Target, mannose-6-phosphate isomerase from Hymenobacter, a cupin-superfamily protein (possibly one domain of it): MNVIRLEDKFAQFTDHWNPRVIGELNDQHIKIARVQGEFIWHNHAQEDELFMVVRGQLLIDFRDGTTAELNPGELLVVPRGTDHRPHCAAETWIMMIEPKSTVNTGDQTASERTRTQLEQI
Starting binder, a nanobody: EVQLVESGGGLVEAGGSLRLSCVASGLTSNNYAMAWFRQVPGQEREFVSHIYLRGGYTYYADSVKGRFTISRDNAKNAMYLQMNELKPDDTAVYYCAARVKTIVRISDPEDYDFWGQGTQVTVSS

Predicted complex (target, then binder):
Amino acid sequence: MNVIRLEDKFAQFTDHWNPRVIGELNDQHIKIARVQGEFIWHNHAQEDELFMVVRGQLLIDFRDGTTAELNPGELLVVPRGTDHRPHCAAETWIMMIEPKSTVNTGDQTASERTRTQLEQI
Amino acid sequence: EVQLVESGGGLVEAGGSLRLSCVASGLTSNNYAMAWFRQVPGQEREFVSHIYLRGGYTYYADSVKGRFTISRDNAKNAMYLQMNELKPDDTAVYYCAARVKTIVRISDPEDYDFWGQGTQVTVSS
Repeated sequence: MNVIRLEDKFAQFTDHWNPRVIGELNDQHIKIARVQGEFIWHNHAQEDELFMVVRGQLLIDFRDGTTAELNPGELLVVPRGTDHRPHCAAETWIMMIEPKSTVNTGDQTASERTRTQLEQI
Repeated sequence: EVQLVESGGGLVEAGGSLRLSCVASGLTSNNYAMAWFRQVPGQEREFVSHIYLRGGYTYYADSVKGRFTISRDNAKNAMYLQMNELKPDDTAVYYCAARVKTIVRISDPEDYDFWGQGTQVTVSS
């Protein structure tokens, strides 16, 4: 086992919306991503999804018109089946914890943003 | 214990500028977000602008976008609204508001917990 230094892991890539696996916890991946702009509306029928902000600010829109604000050191678990859209104006560093079966675009099976094989770093 | 005090209102000619201030006491780093609303007598409070205290993101009503700029000074616990290119339709009482809720509709006055007393802005033609 090794201590994970998030800054060292984030330094290894610069692309957006393309998560990297940095570890595993039981049947879950620990993932990180750099993000900027808007992701697509989606949900995960079978998986809860944890978002945590390391740098920047992540906003998550929900279909009832509300928006969750996540700042550094804050996290939110989005329950399975909840339609949501992450977005941010400035580049934001996020960590996610979710089952290994989780596909980033969820119910959106034809999206060009879908990543079915993630780089492990 | 949160108290918000607005200042900087006044009378200005169309095309002019004003800078509103809101000085807060009792605000902490515990997830306050702040906003400006305005109200014309007999109408509902209208969203003007919002700023997240920690992330620095800013939002504007379409009617003021490009003319108004919201900012903050964390050292002074102050929020500002720079209002340029003022129009008669901008005439209103301007209120400073703050909230602790983290999943909200930012334009909904009912999602804000603390309010200032208001400062009058009057734009003459």
Every structure and every binding outcome described here comes out of a computer model, and none has been measured; residues are numbered sequentially along each chain as shown.

Q: The first step makes one change in the binder's CDR3 loop, I103->G. In the starting design, I103 rests against F62 and A68 of the target. Can I103->G be regarded as beneficial for the predicted engagement of the target?

A: No, it is predicted to be detrimental, and plainly so. The model gives no reliable placement for G103, so its new contacts can't be read. Glycine has no side chain to offer, so the likely cost is the greasy contact that isoleucine makes with F62 and A68. The starting design remains the parent sequence.

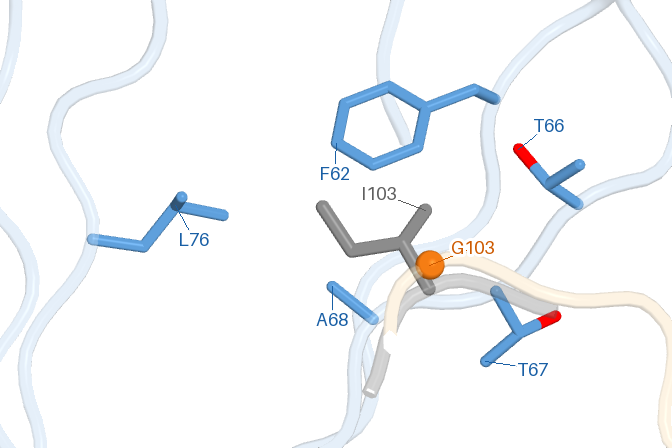
Close-up of I103->G, laid onto the earlier design's pose, with target residues F62, T66, T67, A68 and L76; the old side chain is gray, the new one orange and the target's residues blue. Throughout, dashed lines are the polar contacts of just the one model drawn; a bond that most other predictions lack is treated as absent in the text.

Q: The next step makes three changes at once, Y57->F/T102->E/R105->L. In the parent sequence, binder Y57 in CDR2 hydrogen-bonds to the backbone of target Q57 and A90 and also packs against Q57 and A89. In CDR3, T102 shares a backbone-to-backbone hydrogen bond with target E69, while R105 bonds to the backbone of D64 and lies against G65. Tell me what Y57->F/T102->E/R105->L is predicted to do to affinity for the target.

A: It lowers it, by a plain margin in the model. None of the three new residues is placed with confidence. Phenylalanine lacks the hydroxyl of tyrosine, E102 brings a negative charge close to the target's own E69, and leucine gives up arginine's charge. Any of these could hurt, but the step can't say which one does. All three changes are dropped.

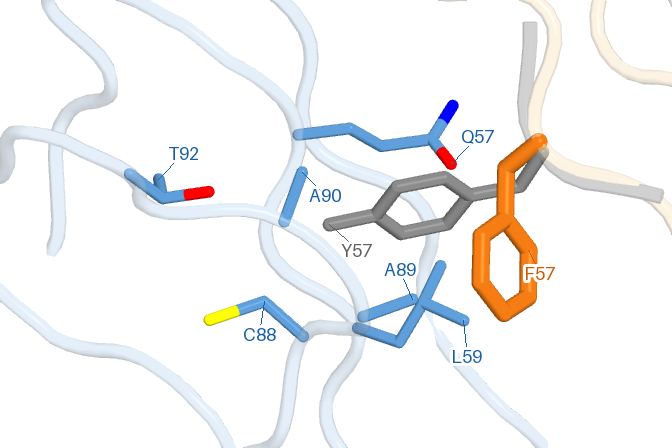
Close-up of Y57->F, laid onto the earlier design's pose, with target residues Q57, L59, C88, A89, A90 and T92.

Q: Now position 102 is changed alone, T102->I. The parent sequence still has the threonine in CDR3, joined to target E69 backbone to backbone. Had the designers chosen T102->I, would the binder be expected to hold onto the target more firmly?

A: No, less firmly, according to the prediction, and the drop is plain. I102 has no dependable position in the model. The hydrogen bond at this position doesn't involve the side chain, so the contacts alone don't explain the loss. One possible reason is that a bulkier, greasy side chain sits poorly beside the charged E69. T102 stays.

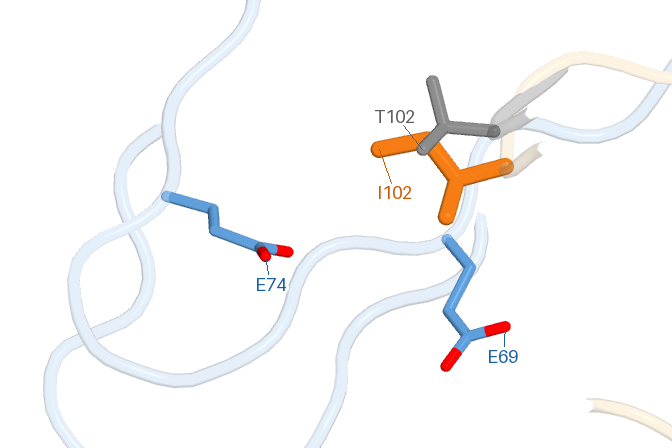
Close-up of T102->I, with target residues E69 and E74.

Q: This step turns to CDR2 with Y52->R. In the parent sequence, binder Y52 packs against Q57, L59 and E69 of the target. Can Y52->R be regarded as beneficial for the modelled engagement of the target?

A: Yes, it is predicted to be beneficial, and by a large margin. R52 now forms salt bridges with target E69 and E74, packs against E69 and hydrogen-bonds to its backbone. Elsewhere, I103 gains contact with L76, while binder R99 loses its salt bridge with E69. The likely reason is charge: a positive side chain suits a patch with two acidic residues better than a neutral tyrosine does. R52 is carried forward in the new parent sequence.

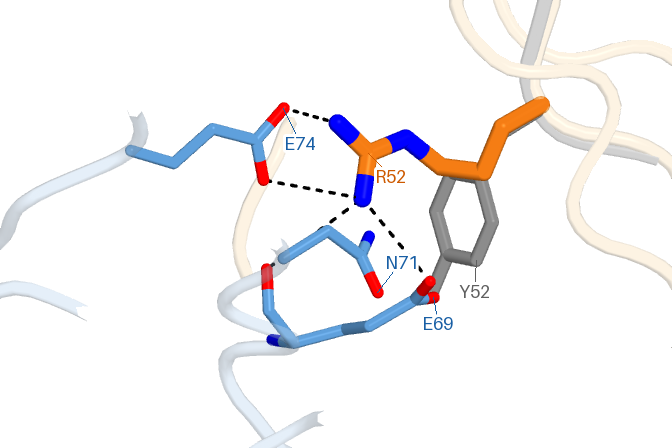
Close-up of Y52->R, with the old binder laid onto the new pose and target residues E69, N71 and E74.

Q: With R52 in place, the next step is R105->K in CDR3. In this parent sequence, R105 lies against G65 of the target. What is R105->K predicted to do to affinity for the target?

A: It raises it, a plain gain in the model. Yet K105 makes only light contact with G65 and T66, so the visible contacts don't account for the improvement. Lysine keeps the positive charge of arginine on a slimmer side chain, which may simply be easier to fit here. K105 joins R52 in the parent sequence.

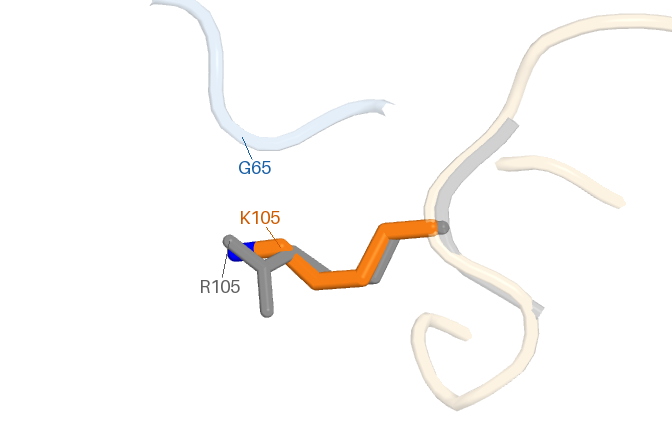
Close-up of R105->K, with target residue G65.

Q: Three changes come together in this step, R52->H/I103->V/K105->F. In the parent sequence, R52 packs against target E69 and forms salt bridges with E69 and E74. I103 touches F62, T66, T67, A68 and L76, and K105 lightly meets G65 and T66. Had the designers chosen R52->H/I103->V/K105->F, would the binder be expected to hold onto the target more firmly?

A: No, far less firmly, in the model's estimate. No trustworthy position emerges for any of the three. Histidine is a weaker source of positive charge than arginine, valine is smaller than isoleucine, and phenylalanine has no charge at all. The loss belongs to the set, and its shares can't be divided. The parent sequence keeps R52, I103 and K105.

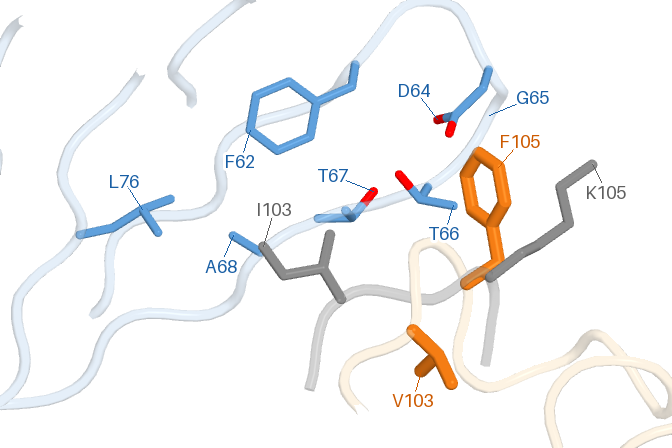
Close-up of I103->V and K105->F, laid onto the earlier design's pose, with target residues F62, D64, G65, T66, T67, A68 and L76.

Q: Here a single change falls near the end of CDR3, E110->D. In the parent sequence, E110 has no lasting contact with the target. Can E110->D be regarded as beneficial for the predicted engagement of the target?

A: No, it is predicted to be inconsequential. D110 has no lasting contact with the target either. Both residues are acidic and differ only slightly in length, so a neutral result fits a position away from the interface. The parent sequence is unchanged and retains E110.

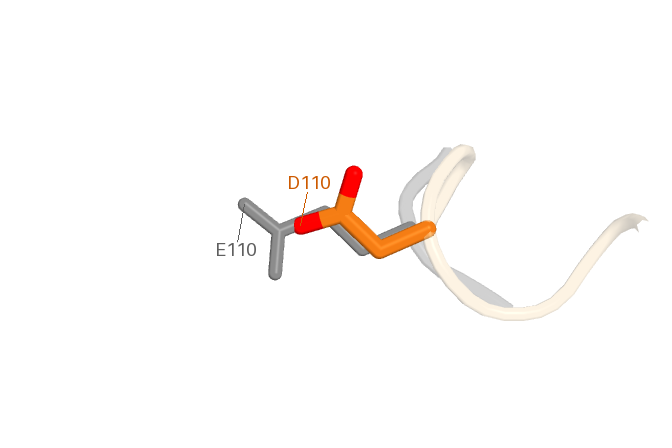
Close-up of E110->D, where no target residue is close enough to be drawn.

Q: The next step combines R52->H/R54->L/V100->E. R52 in CDR2 holds target E69 and E74 through salt bridges and packs against E69. R54, also in CDR2, and V100 in CDR3 have no steady contact with the target in the parent sequence. Tell me what R52->H/R54->L/V100->E is predicted to do to affinity for the target.

A: It lowers it, and the modelled loss is large. H52 still packs against and hydrogen-bonds to E69, but the salt bridges are gone. L54 now packs on target N71, and E100 touches nothing steadily. The whole pose shifts: binder Y59 loses its hydrogen bonds to Q57 and E69, while binder R99 regains a salt bridge with E69. Weaker charge pairing at position 52 is a likely contributor, though the three changes aren't separated. None is kept.

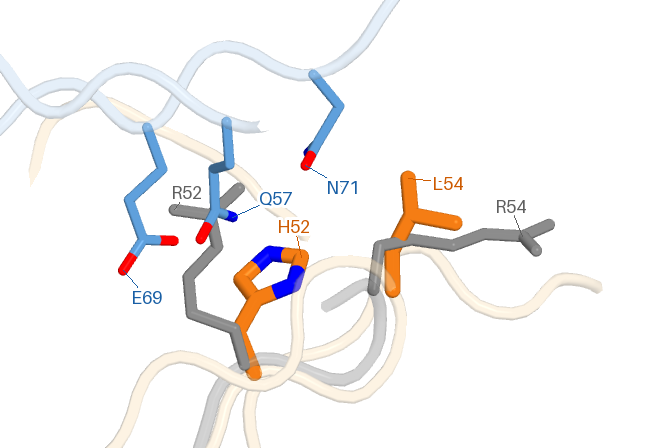
Close-up of R52->H and R54->L, with the old binder laid onto the new pose and target residues Q57, E69 and N71.

Q: This step tries L53->G/V100->R/K105->R. In the parent sequence, neither L53 in CDR2 nor V100 in CDR3 has a steady partner on the target, and K105 lightly meets G65 and T66. Had the designers chosen L53->G/V100->R/K105->R, would the binder be expected to hold onto the target more firmly?

A: No, far less firmly, as the model ranks it. The new residues have no confident placement. Since two of the three positions make no steady contact beforehand, the contacts don't explain so large a loss. Extra flexibility from G53 is one possibility, but nothing here isolates it. L53, V100 and K105 remain.

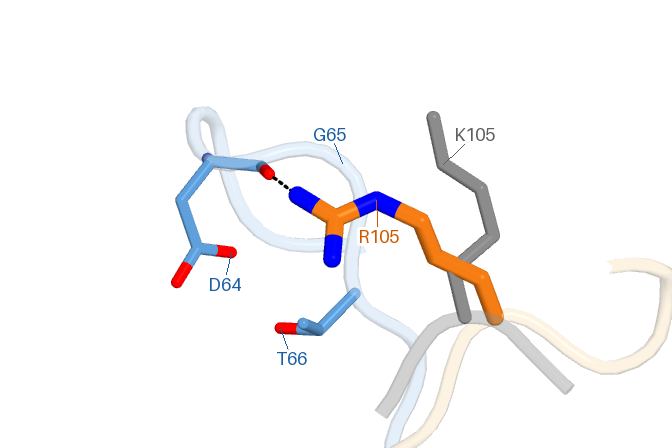
Close-up of K105->R, with target residues D64, G65 and T66.

Q: A single CDR3 change follows, V104->Q. In the parent sequence, V104 and target T67 are linked by a hydrogen bond between their backbones. Can V104->Q be regarded as beneficial for the expected engagement of the target?

A: No, it is predicted to be detrimental, by a large margin. The model can't settle on a position for Q104. A backbone bond doesn't depend directly on the side chain, so the contact list leaves the loss partly unexplained. Glutamine is longer and more polar than valine, and it may disturb the strand-like pairing with T67. V104 stays in the parent sequence.

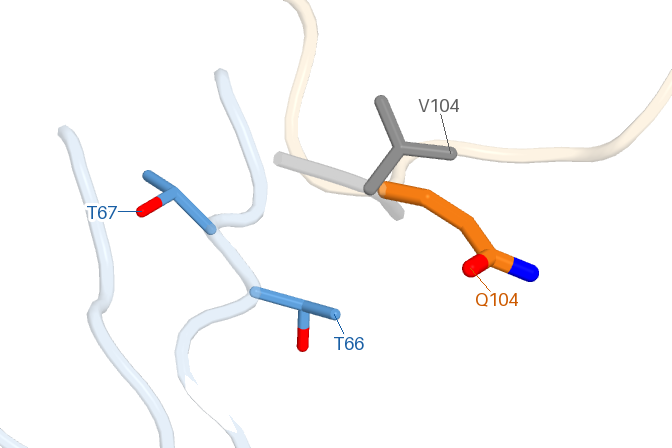
Close-up of V104->Q, laid onto the earlier design's pose, with target residues T66 and T67.

Q: Now three changes arrive together, N30->S/Y59->M/E110->D. In the parent sequence, N30 in CDR1 and E110 in CDR3 have no steady target contact, while binder Y59 in CDR2 hydrogen-bonds to target Q57 and E69 and packs against E69. What is N30->S/Y59->M/E110->D predicted to do to affinity for the target?

A: It raises it, a plain gain in the model. M59 gives up the hydrogen bonds but packs against target L59 and E69, and S30 and D110 still touch nothing steadily. Binder H50 gains a hydrogen bond to E69, Y57 reaches P72 and K105 packs on T66, though I103 loses T67. Greasy methionine meeting L59 is a plausible help. E110->D alone is neutral earlier, but N30->S and Y59->M aren't separated. All three changes enter the parent sequence, alongside R52 and K105.

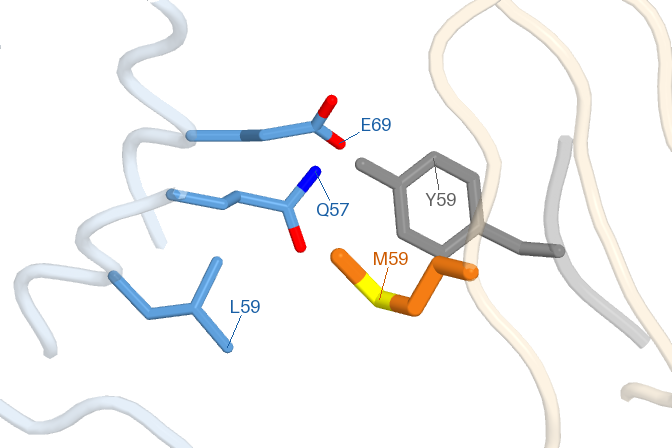
Close-up of Y59->M, with target residues Q57, L59 and E69.

Q: The next step returns to the CDR3 isoleucine with I103->Y. In the current parent sequence, I103 packs against F62, A68 and L76 of the target. Had the designers chosen I103->Y, would the binder be expected to hold onto the target more firmly?

A: No, far less firmly, the prediction says. Y103 has no reliable pose. Tyrosine is aromatic and could in principle suit F62, but it is also larger than isoleucine and carries a polar hydroxyl, so it probably fits this greasy site poorly. I103 is retained.

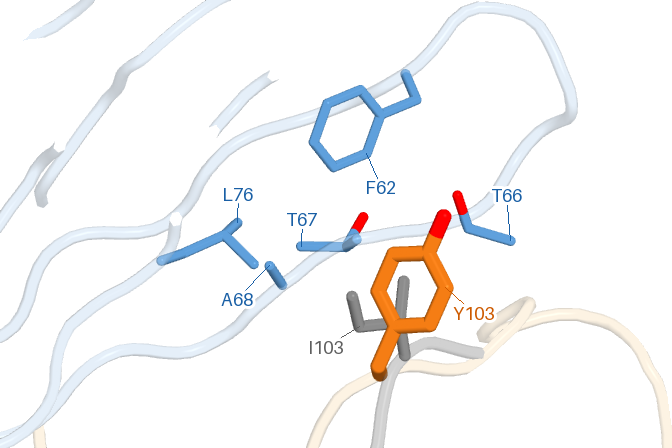
Close-up of I103->Y, with target residues F62, T66, T67, A68 and L76.

Q: This step changes Y32->F/Y57->N/V104->L. In the parent sequence, Y32 in CDR1 only grazes target E69, Y57 in CDR2 packs against N71 and P72, and V104 in CDR3 pairs with T67 backbone to backbone. Can Y32->F/Y57->N/V104->L be regarded as beneficial for the modelled engagement of the target?

A: No, it is predicted to be strongly detrimental. The three replacements can't be placed with confidence. Asparagine lacks the broad aromatic ring that tyrosine lays against P72, which may matter, but V104->L alters a backbone-pairing position at the same time. The blame stays shared, and the parent sequence is unchanged.

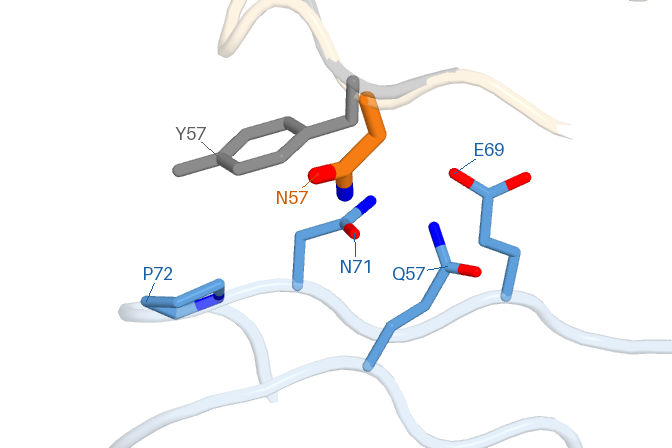
Close-up of Y57->N, laid onto the earlier design's pose, with target residues Q57, E69, N71 and P72.

Q: Position 103 is changed again, this time I103->R. The parent isoleucine packs against target F62, A68 and L76. Tell me what I103->R is predicted to do to affinity for the target.

A: It lowers it, with a large modelled loss. This time the new contacts are visible: R103 forms a salt bridge with target D64, hydrogen-bonds to T66 and packs on F62 and T66. Binder R99 also gains a salt bridge with E69, but R103 no longer touches A68 or L76, and R52 loses its packing on E69. The added polar contacts apparently don't repay burying a charge where a greasy side chain belongs. I103 stays.

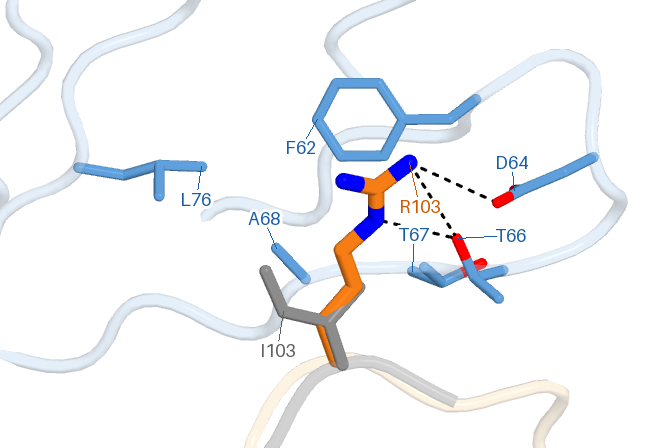
Close-up of I103->R, with target residues F62, D64, T66, T67, A68 and L76.

Q: Next comes H50->R in CDR2. In the parent sequence, H50 hydrogen-bonds to target E69. Had the designers chosen H50->R, would the binder be expected to hold onto the target more firmly?

A: No, less firmly, by a plain predicted margin. R50 does form a salt bridge with E69, but R52 loses its packing on that same residue, and M59 loses its contacts with target L59 and E69. A second arginine probably crowds R52 and competes with it for one acidic partner. H50 is kept.

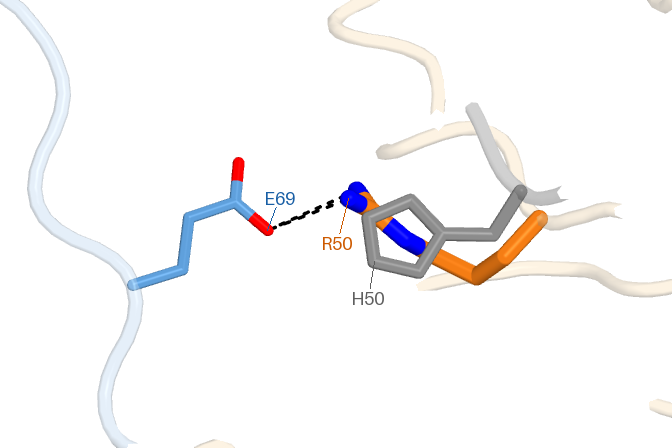
Close-up of H50->R, with target residue E69.

Q: This step groups three CDR3 changes, T102->L/I103->Q/K105->Y. In the parent sequence, T102 lightly touches target T67, I103 packs against F62, A68 and L76, and K105 packs on G65 and T66. Can T102->L/I103->Q/K105->Y be regarded as beneficial for the predicted engagement of the target?

A: No, it is predicted to be detrimental, again by a large margin. No dependable contacts can be read for the new residues. Glutamine puts a polar group where isoleucine meets greasy neighbors, a likely part of the problem, but the other two changes are mixed in. None is carried forward.

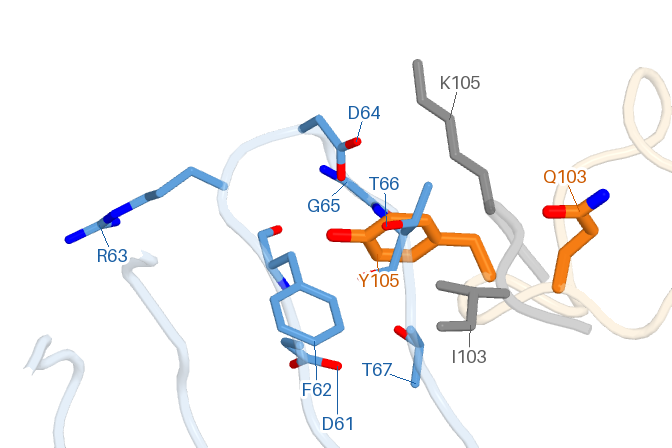
Close-up of I103->Q and K105->Y, laid onto the earlier design's pose, with target residues D61, F62, R63, D64, G65, T66 and T67.

Q: A single change now tests the CDR2 arginine, R52->Q. In the parent sequence, R52 packs against target E69 and forms salt bridges with E69 and E74. What is R52->Q predicted to do to affinity for the target?

A: It lowers it, plainly, in the model. Q52 keeps a hydrogen bond to E69 but loses the packing there and both salt bridges. Glutamine is polar but uncharged, so the likely cost is the attraction to the two acidic residues. R52 remains in the parent sequence.

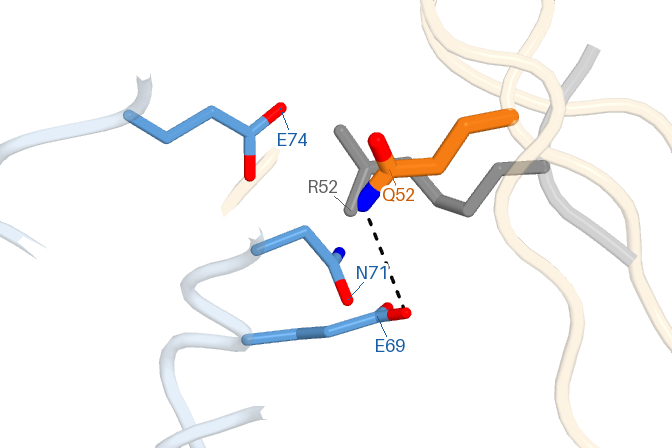
Close-up of R52->Q, with target residues E69, N71 and E74.

Q: This step combines R52->Y/T102->V/I106->E. The first change restores the starting design's tyrosine. In the parent sequence, R52 pairs with target E69 and E74, T102 lightly touches T67, and I106 in CDR3 packs against T67. Had the designers chosen R52->Y/T102->V/I106->E, would the binder be expected to hold onto the target more firmly?

A: No, far less firmly, by the model's reckoning. None of the new side chains has a confident position. Losing the positive charge at 52 is a likely contributor, in keeping with the large predicted gain when arginine first replaces tyrosine. How much T102->V and I106->E add is unknown. The parent sequence stands.

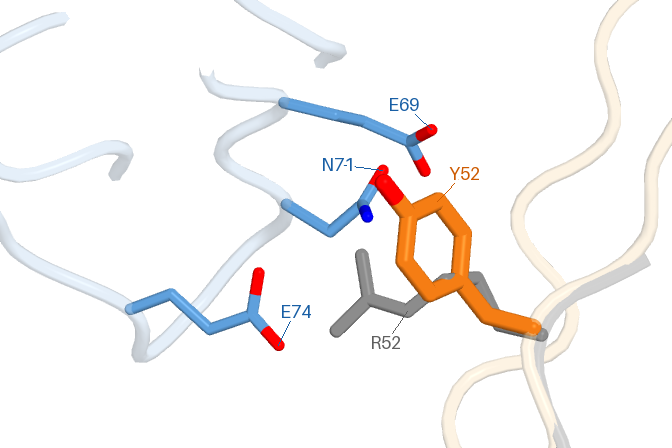
Close-up of R52->Y, laid onto the earlier design's pose, with target residues E69, N71 and E74.

Q: Which sequence is the overall best, and what does it carry?

A: It is the parent sequence formed by N30->S/Y59->M/E110->D on top of Y52->R and R105->K. It is predicted to bind far better than the starting design, though the model is only moderately confident in its interface.
Final design: EVQLVESGGGLVEAGGSLRLSCVASGLTSSNYAMAWFRQVPGQEREFVSHIRLRGGYTMYADSVKGRFTISRDNAKNAMYLQMNELKPDDTAVYYCAARVKTIVKISDPDDYDFWGQGTQVTVSS

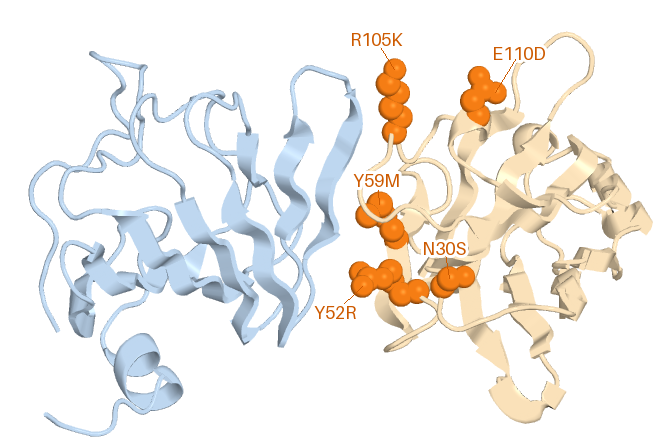
The whole final complex, with the target pale blue, the binder pale orange and the side chains that differ from the start shown as orange spheres.

Q: What does this target want from a binder, as far as the predictions go?

A: They favor a positive charge facing E69 and E74. Arginine at position 52 fills that role; glutamine does worse alone, and histidine or tyrosine appears only in losing combinations. One arginine there seems to be enough, since H50->R disrupts its neighbors.

They also favor a greasy, isoleucine-sized side chain at 103, against F62, A68 and L76. Glycine, tyrosine and arginine each lose there alone, and valine and glutamine lose in company. Beside it, V104 is best left alone: glutamine is costly by itself, and leucine fails within a group. T102 is also safer kept, as isoleucine hurts alone.

Lysine is favored over arginine at 105, though the contacts don't show why. Methionine at 59 is promising against L59, but its gain is shared with N30->S. Tyrosine at 57, near N71 and P72, and isoleucine at 106, near T67, look worth keeping, although they are changed only alongside other residues. Position 110 tolerates either acid.

The main things to avoid are polar or charged residues at 103, loss of the charge at 52, and the assumption that a new salt bridge always pays for the packing it displaces.